User: The target is an Lrp/AsnC ligand binding domain-containing protein from Sulfitobacter: MSTCVFIQIRCTPGSTYRVAEAIALREIHSELYSTSGDFDLLMKLYIPAGEDVGVYINDKLLDIEGIERSLTTMTFKVF

The starting antibody Fv is: VH: QVQLKESGPGLVAPSQSLSITCTVSGFSLTPLRAHWVRQPPGKGLEWLGVIVLFDLKAYNSALMSRLSINRDNSKSQVFLKLNSLQTDDTAIYYCARFDVGGSDPDAYWGQGTLVTVSA VL: DIQMTQSPASLSASVGETVTITCRASENIRKYFAWYQHKQGKSPQLLVYNFNKLAEGVPSRFSGSGSGTQFSLKINSLQPEDFGSYYCQHRKYAPGTFGGGTKLEIK

In silico complex, binder last:
């Protein structure tokens, strides 16, 4: 079974659309939104069972220019 | 069972346009994502383009001025259009689903449709 | 675009032999690599994904290996049904380009 996580992404100024396009062309997310506040994008994705969460996310985002930082929120239960 | 099926015109004259429809069945998820690949006679597989989430598209750079990809999620269809046809556009055209950047083992291909560009 | 250089372009071998096909990527694609079998008149069929994982229903005589920029497909104990063309593909990002192909002929 897969694990649902949310990732907030802070982009370098002016790069948010380019980063979002790169993410979408990798076909890894279920939902992706632009957001206000300290972060520019919010991504929902499912991590396959047996994968290391940190390694999986790093592999999917590696080499995307324009990401300053990201924050991953793990989920435990759906209500 | 995921199934993809291409429907195309068969024979087309040079300078005209090619339109191919890919009908997808067996998927419950939307929006539709599909890649287009062709194989000219005696040659290898050539990737043409893709439509992904948010109607984002990427095209083979050698063809992008003549190529467009669109979809109709309500009909479970993806469309390929190639303008200004030349005889070297003769090929078997495939629609396919595979995830770039993903670890999902899914790779689904249609049966292919032969398009011949000839006067 | 990432270019995939596949070799050999053609290969002849006898039933029961072991063959190896190689593919080099123009940049590091880590694990995002696939092998396909393509027989004339049929659609391409996935053999290996994530460089070393066998697709469902693929015989264990097929195996993938490699890392980063260099990848190999090995077919042990070649069977008559293994003839056809083989293609590598990177799956790191669009465009997911293919190698030039290897035609495997059985003597």
């Amino acid at each position: 079974m897969s694990t649902c996580v949310f990732i907030q992404i802070r982009c370098t100024p002016g790069s948010t659309y380019r980063v979002a396009e790169a993410i979408a062309l990798r076909e890894i997310h279920s939902e992706l939104y632009s957001t206000s506040g300290d972060f520019d994008l919010l991504m929902k994705l499912y991590i396959p069972a047996g994968e290391d969460v940190g390694v999986y996310i790093n592999d999917k985002l590696l080499d995307i220019e324009g990401i300053e930082r990201s924050l991953t929120t793990m989920t435990f239960k759906v209500f | 069972q995921v199934q993809l099926k291409e429907s195309g015109p068969g024979l087309v004259a040079p300078s005209q346009s090619l339109s191919i429809t890919c009908t997808v069945s067996g998927f419950s998820l939307t929006p539709l994502r599909a890649h287009w690949v062709r194989q000219p006679p005696g040659k290898g597989l050539e990737w043409l383009g893709v439509i992904v989430l948010f109607d984002l598209k990427a095209y083979n750079s050698a063809l992008m001025s003549r190529l467009s990809i669109n979809r109709d999620n309500s009909k479970s269809q993806v469309f390929l259009k190639l303008n200004s046809l030349q005889t070297d556009d003769t090929a078997i055209y495939y629609c396919a689903r595979f995830d770039v950047g993903g670890s999902d083992p899914d790779a689904y291909w249609g049966q292919g449709t032969l398009v011949t560009v000839s006067a | 675009d990432i270019q995939m250089t596949q070799s050999p372009a053609s290969l002849s071998a006898s039933v029961g032999e072991t063959v190896t096909i190689t593919c080099r990527a123009s940049e590091n694609i880590r694990k995002y690599f696939a092998w396909y079998q393509h027989k004339q008149g049929k659609s391409p069929q996935l053999l290996v994904y994530n460089f070393n994982k066998l697709a469902e229903g693929v015989p264990s005589r097929f195996s993938g290996s490699g890392s980063g920029t260099q990848f190999s497909l090995k077919i042990n104990s070649l069977q008559p049904e293994d003839f056809g063309s083989y293609y590598c593909q990177h799956r790191k990002y669009a465009p997911g380009t293919f190698g030039g192909g290897t035609k495997l002929e059985i003597k």

Where is the site?

Expert: It spans helical residues around Ala20 to Arg26 and Tyr56 to Lys60, with nearby strands and loops. Numbering is sequential along each chain, and residues without a VH or VL label are the target's. All structures and binding changes here are predictions, not measurements.

User: The starting design has no reliable pose, so VH His35 and VH Gly101 have no known contacts. Is binding enhanced by the variant with VH H35L and G101A?

Expert: No, it is predicted to be diminished. There is still no reliable pose to explain why. The start remains the running best.

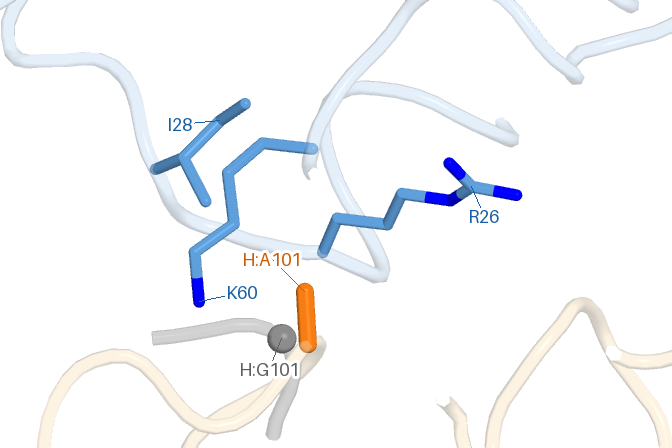
VH G101A near target Arg26, Ile28 and Lys60, with old side chains gray, new ones orange and target residues blue. Here and below, any dashes link polar atoms that lie close in one sampled model; a bond that most other predictions lack is treated as absent in the text.

User: VL Arg30 and VL Tyr93 also lack known contacts. Do VL R30Y and Y93S improve or worsen binding?

Expert: They improve it in the prediction, giving a new running best. A pose emerges, with VL Tyr30 against Asp59 and VL Ser93 against Arg26. Either substitution could be responsible.

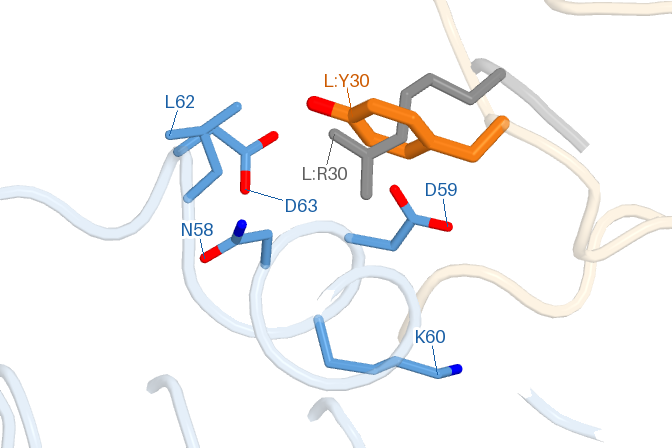
VL R30Y with target Asp59, Lys60 and Asp63.

User: VH Phe98 grazes Glu27. What is your verdict on VH F98Y: help, hindrance or neither?

Expert: A large predicted hindrance, leaving no dependable pose. The added hydroxyl may sit poorly in nonpolar surroundings.

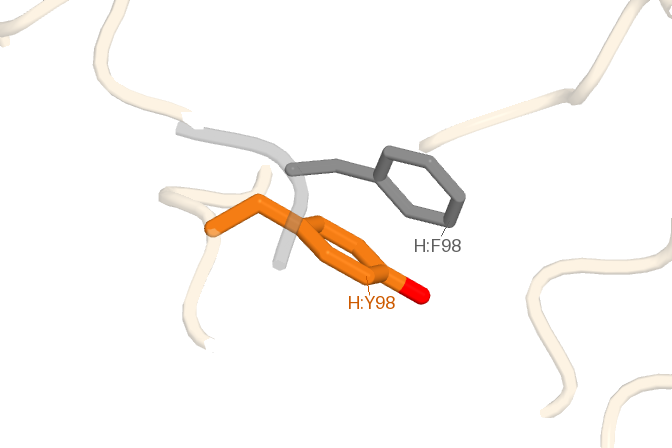
VH F98Y, with no target residue close enough to draw.

User: VH Arg33 forms a salt bridge with Glu27, while VL Ala94 rests on Leu25 and shares a backbone hydrogen bond with it. Do VH R33W and VL A94M enhance binding?

Expert: No, predicted binding is greatly diminished, and the pose becomes uncertain. Losing the charge pair, crowding Leu25, or both could explain it.

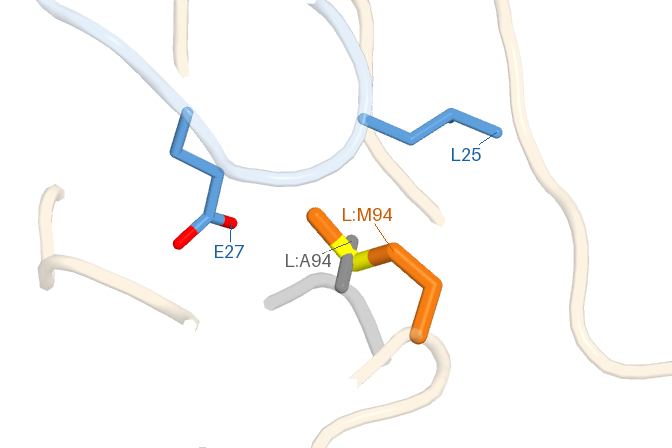
VL A94M with target Leu25 and Glu27.

User: VL Ser93 lies against Arg26. Does VL S93L improve or worsen binding?

Expert: It is expected to worsen it. VL Leu93 still meets Arg26, but VL Tyr30 shifts from Asp59 to Leu62, and VL Tyr32 loses its hydrogen bond to Asp59. The extra bulk probably displaces CDR-L1.

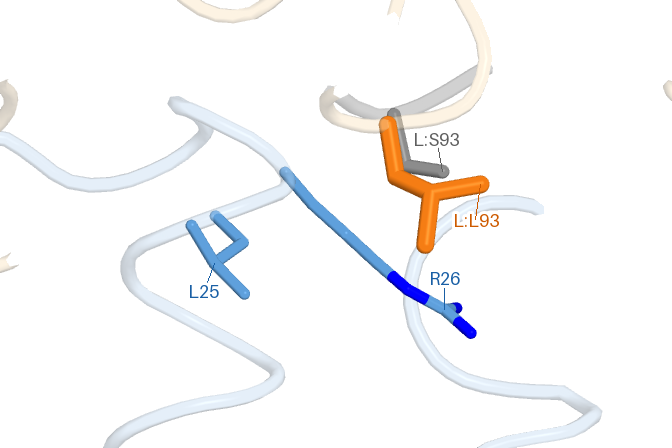
VL S93L with target Leu25 and Arg26.

User: VH Val52 contacts Ala24 and Glu27, and VL Ser93 contacts Arg26. Your verdict on VH V52A with VL S93Q?

Expert: A large computed hindrance, with no trustworthy pose. Alanine may leave a gap, and glutamine may be too big, as leucine seems to be at VL 93.

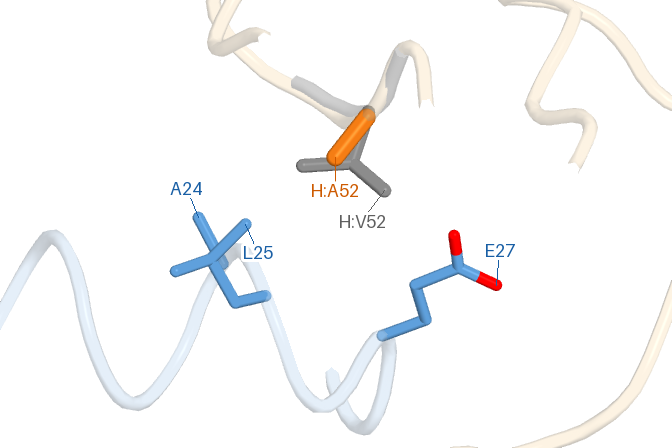
VH V52A with target Ala24, Leu25 and Glu27.

User: VH Leu56 touches Glu21 and Leu25, and VL Lys92 forms a salt bridge with Asp63. Do VH L56V and VL K92F enhance binding?

Expert: Yes, the prediction is enhanced binding, making this the running best. VH Val56 adds Ala24 to its contacts. VL Phe92 lies against Arg26 and Asp63, and its backbone hydrogen-bonds to Lys60. Broader packing plausibly outweighs the lost salt bridge, though the credit cannot be divided.

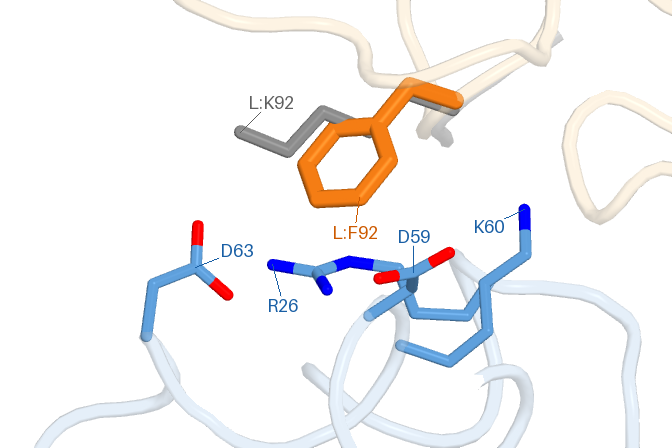
VL K92F with target Arg26, Asp59, Lys60 and Asp63.

User: VH Leu53 touches His29, VH Asp99 sits near the like-charged Glu27, and VH Ser103 brushes Glu27, Ile28, Pro48 and Tyr56. VL Tyr32 rests on Asp59 and Lys60, hydrogen-bonding to the former. Do VH L53I, D99E and S103D with VL Y32F improve or worsen binding?

Expert: They improve modelled binding, and all four are carried forward. VH Ile53 adds Ala24, VH Glu99 has no steady contact, and VH Asp103 hydrogen-bonds to Ser2. VL Phe32 gives up its hydrogen bond but reaches Tyr56. Less repulsion at Glu27 and wider packing may both contribute.

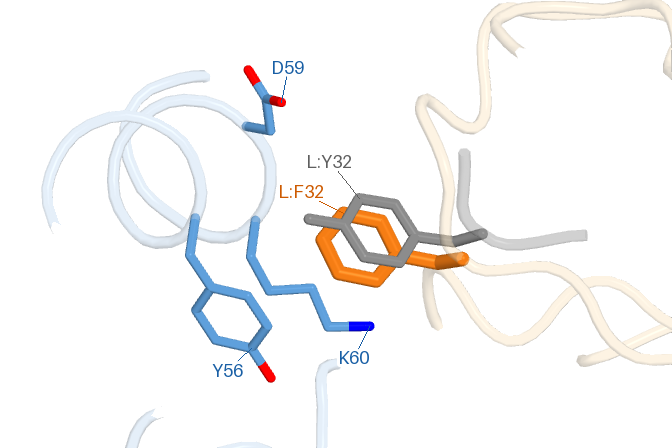
VL Y32F with target Tyr56, Asp59 and Lys60.

User: VL Phe33 makes no steady target contact. Is VL F33V a help, a hindrance or neither?

Expert: A predicted help, and the new running best. VL Val33 makes no steady contact either, but VH Phe54 now reaches Ala20 and VL Lys53 packs against Glu51. The effect is presumably indirect, through how the loops settle.

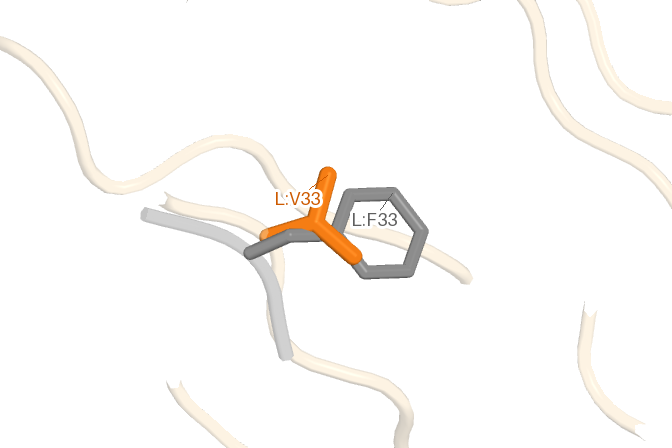
VL F33V, with no target residue close enough to draw.

User: VL Phe32 covers Tyr56, Asp59 and Lys60, and the VL Arg91 backbone hydrogen-bonds to Lys60. Do VL F32E and R91W enhance binding?

Expert: No, computed binding is diminished. VL Glu32 forms a salt bridge with Lys60 but leaves Tyr56 and Asp59, while VL Trp91 only skims Lys60. The charge pair apparently cannot repay these losses.

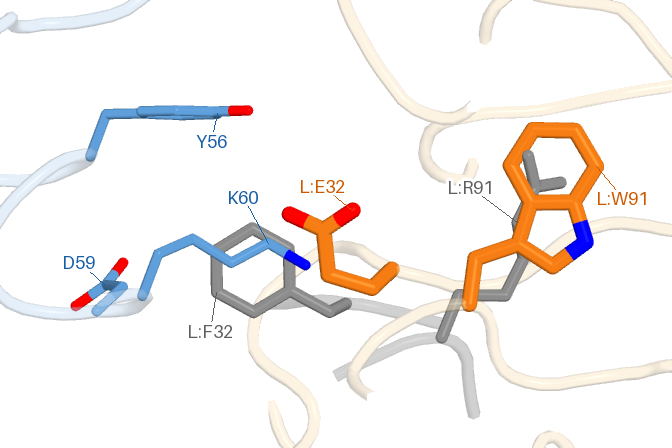
VL F32E and R91W with target Tyr56, Asp59 and Lys60.

User: VH Arg33 pairs with Glu27, and VH Val52 touches Ala24 and Glu27. Do VH R33Y and V52Y improve or worsen binding?

Expert: They greatly worsen predicted binding, and no convincing pose remains. The salt bridge is removed again, and two rings may overcrowd this patch.

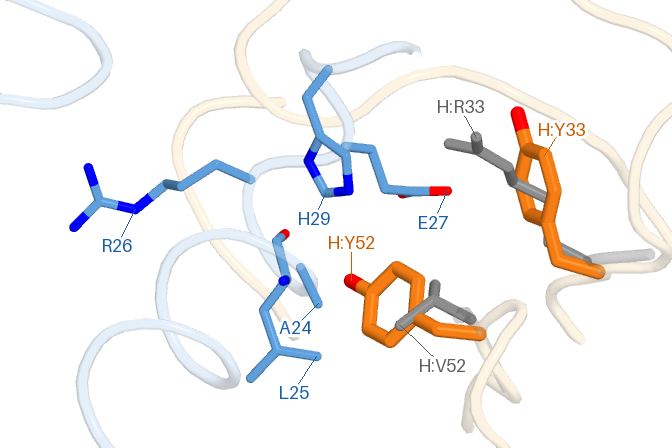
VH R33Y and V52Y laid onto the earlier pose, with target Ala24, Leu25 and Glu27.

User: VL Arg91 hydrogen-bonds to Lys60 through its backbone. Your verdict on VL R91P?

Expert: A large modelled hindrance. VL Pro91 has no steady contact, and VL Phe92 also loses its backbone bond to Lys60. Proline restricts the backbone and probably reshapes CDR-L3.

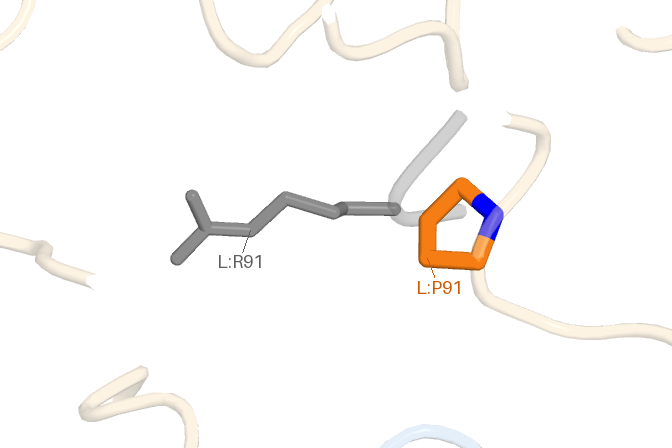
VL R91P, with no target residue close enough to draw.

User: VH Ile53 contacts Ala24 and His29, and VH Val100 contacts Glu27. Do VH I53L and V100T enhance binding?

Expert: No, predicted binding is essentially unaltered, so neither is kept. VH Leu53 loses Ala24, while VH Thr100 hydrogen-bonds to the Glu27 backbone and, through its own backbone, to Tyr56. The effects may cancel, or both may be small.

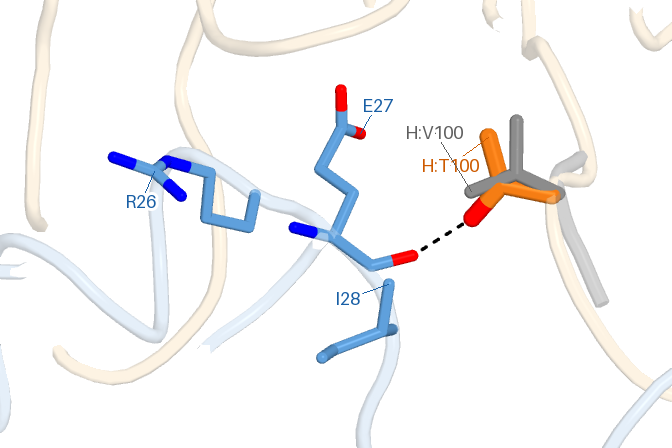
VH V100T with target Arg26, Glu27 and Ile28.

User: VH Gly101 skims Tyr46, Pro48 and Tyr56, and VL Phe32 covers Tyr56, Asp59 and Lys60. Do VH G101D and VL F32Y improve or worsen binding?

Expert: They are predicted to worsen it. VH Asp101 just brushes Ser30 and Tyr46, and VL Tyr32 loses Tyr56. That fits a preference for phenylalanine, though replacing the flexible glycine could matter too.

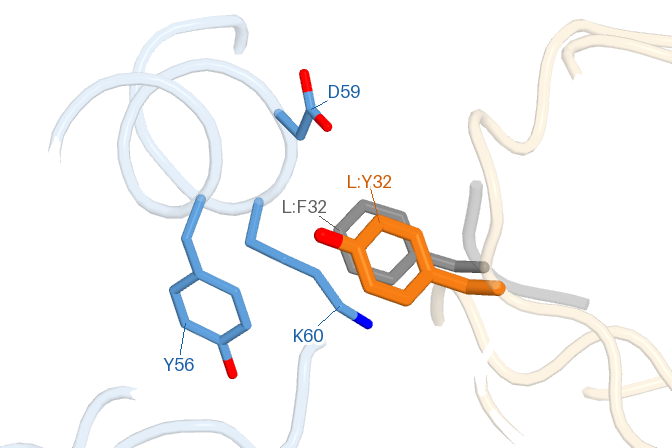
VL F32Y with target Tyr56, Asp59 and Lys60.

User: VH Phe54 rests on Ala20, Ala24 and Leu32, and VH Phe98 grazes Glu27. Your verdict on VH F54R with F98D?

Expert: An expected hindrance. VH Arg54 leaves that nonpolar patch for Tyr17, VH Asp98 puts negative charge beside Glu27, and the VH Arg33 salt bridge disappears. Lost packing and repulsion are both plausible causes.

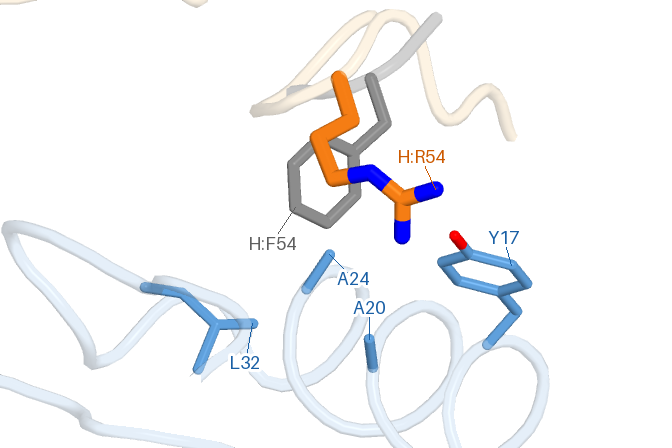
VH F54R with target Tyr17, Ala20, Ala24 and Leu32.

User: VL Tyr30 touches Asp59, and VL Phe92 lies on Arg26 and Lys60, with a backbone bond to the latter. Do VL Y30H and F92W enhance binding?

Expert: No, computed binding is about the same, and the running best stands. VL His30 still meets Asp59. VL Trp92 keeps Arg26 and the Lys60 bond, touches Asp63 and hydrogen-bonds to the Asp59 backbone. Both positions seem to tolerate another ring.

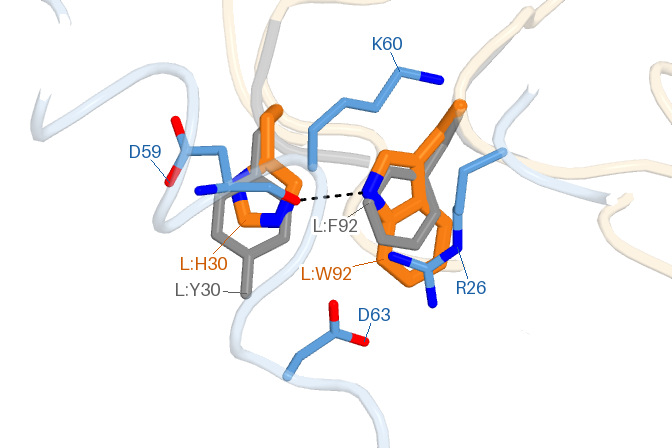
VL Y30H and F92W with target Arg26, Asp59, Lys60 and Asp63.

User: VH Val52 contacts Ala24 and Glu27, and VL Lys31 forms a salt bridge with Glu51. Do VH V52Q and VL K31E improve or worsen binding?

Expert: They sharply worsen it in the prediction, leaving no reliable pose. VL Glu31 would probably repel Glu51, and glutamine may fit poorly against Ala24.

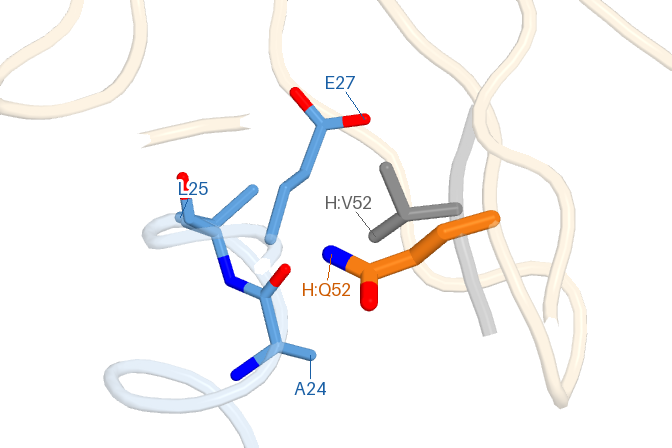
VH V52Q laid onto the earlier pose, with target Ala24, Leu25 and Glu27.

User: Which design is best overall?

Expert: The VL F33V variant, which also carries VH L53I, L56V, D99E and S103D and VL R30Y, Y32F, K92F and Y93S. Its predicted binding is far better than the start's, with moderate confidence in the interface.

Its sequence is: VH: QVQLKESGPGLVAPSQSLSITCTVSGFSLTPLRAHWVRQPPGKGLEWLGVIVIFDVKAYNSALMSRLSINRDNSKSQVFLKLNSLQTDDTAIYYCARFEVGGDDPDAYWGQGTLVTVSA VL: DIQMTQSPASLSASVGETVTITCRASENIYKFVAWYQHKQGKSPQLLVYNFNKLAEGVPSRFSGSGSGTQFSLKINSLQPEDFGSYYCQHRFSAPGTFGGGTKLEIK

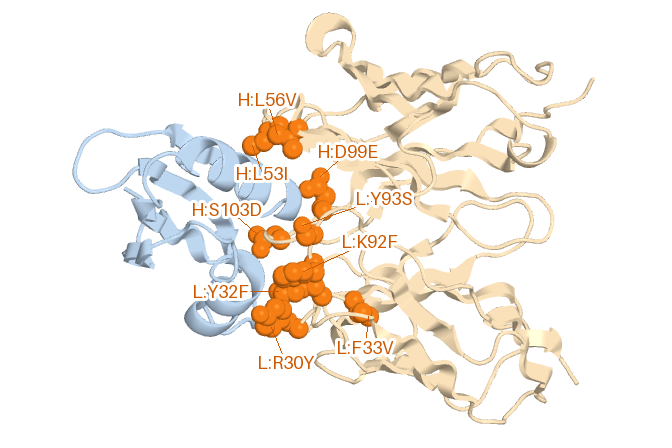
The final complex, with the target pale blue, the binder pale orange and side chains that differ from the start as orange spheres.

User: What does this target want from a binder?

Expert: The predictions favor nonpolar side chains at VH 52, 53, 54 and 56, covering the surface around Ala24. They favor complementary partners for two glutamates: VH Arg33 and VH His35 for Glu27, and VL Lys31 and VL Lys53 for Glu51. Rings at VL 30, 32 and 92 suit the region around Asp59 and Lys60, and small residues suit VL 33 and 93. Backbone hydrogen bonds join VL 91 and 92 to Lys60, VL Ala94 to Leu25, and VH Gly102 to Tyr46.

They disfavor proline at VL 91, leucine at VL 93 and tyrosine at VH 98. On weaker evidence, from combined substitutions, they also argue against replacing VH Arg33 or VH Val52, and against placing acidic side chains beside Glu27 or Glu51.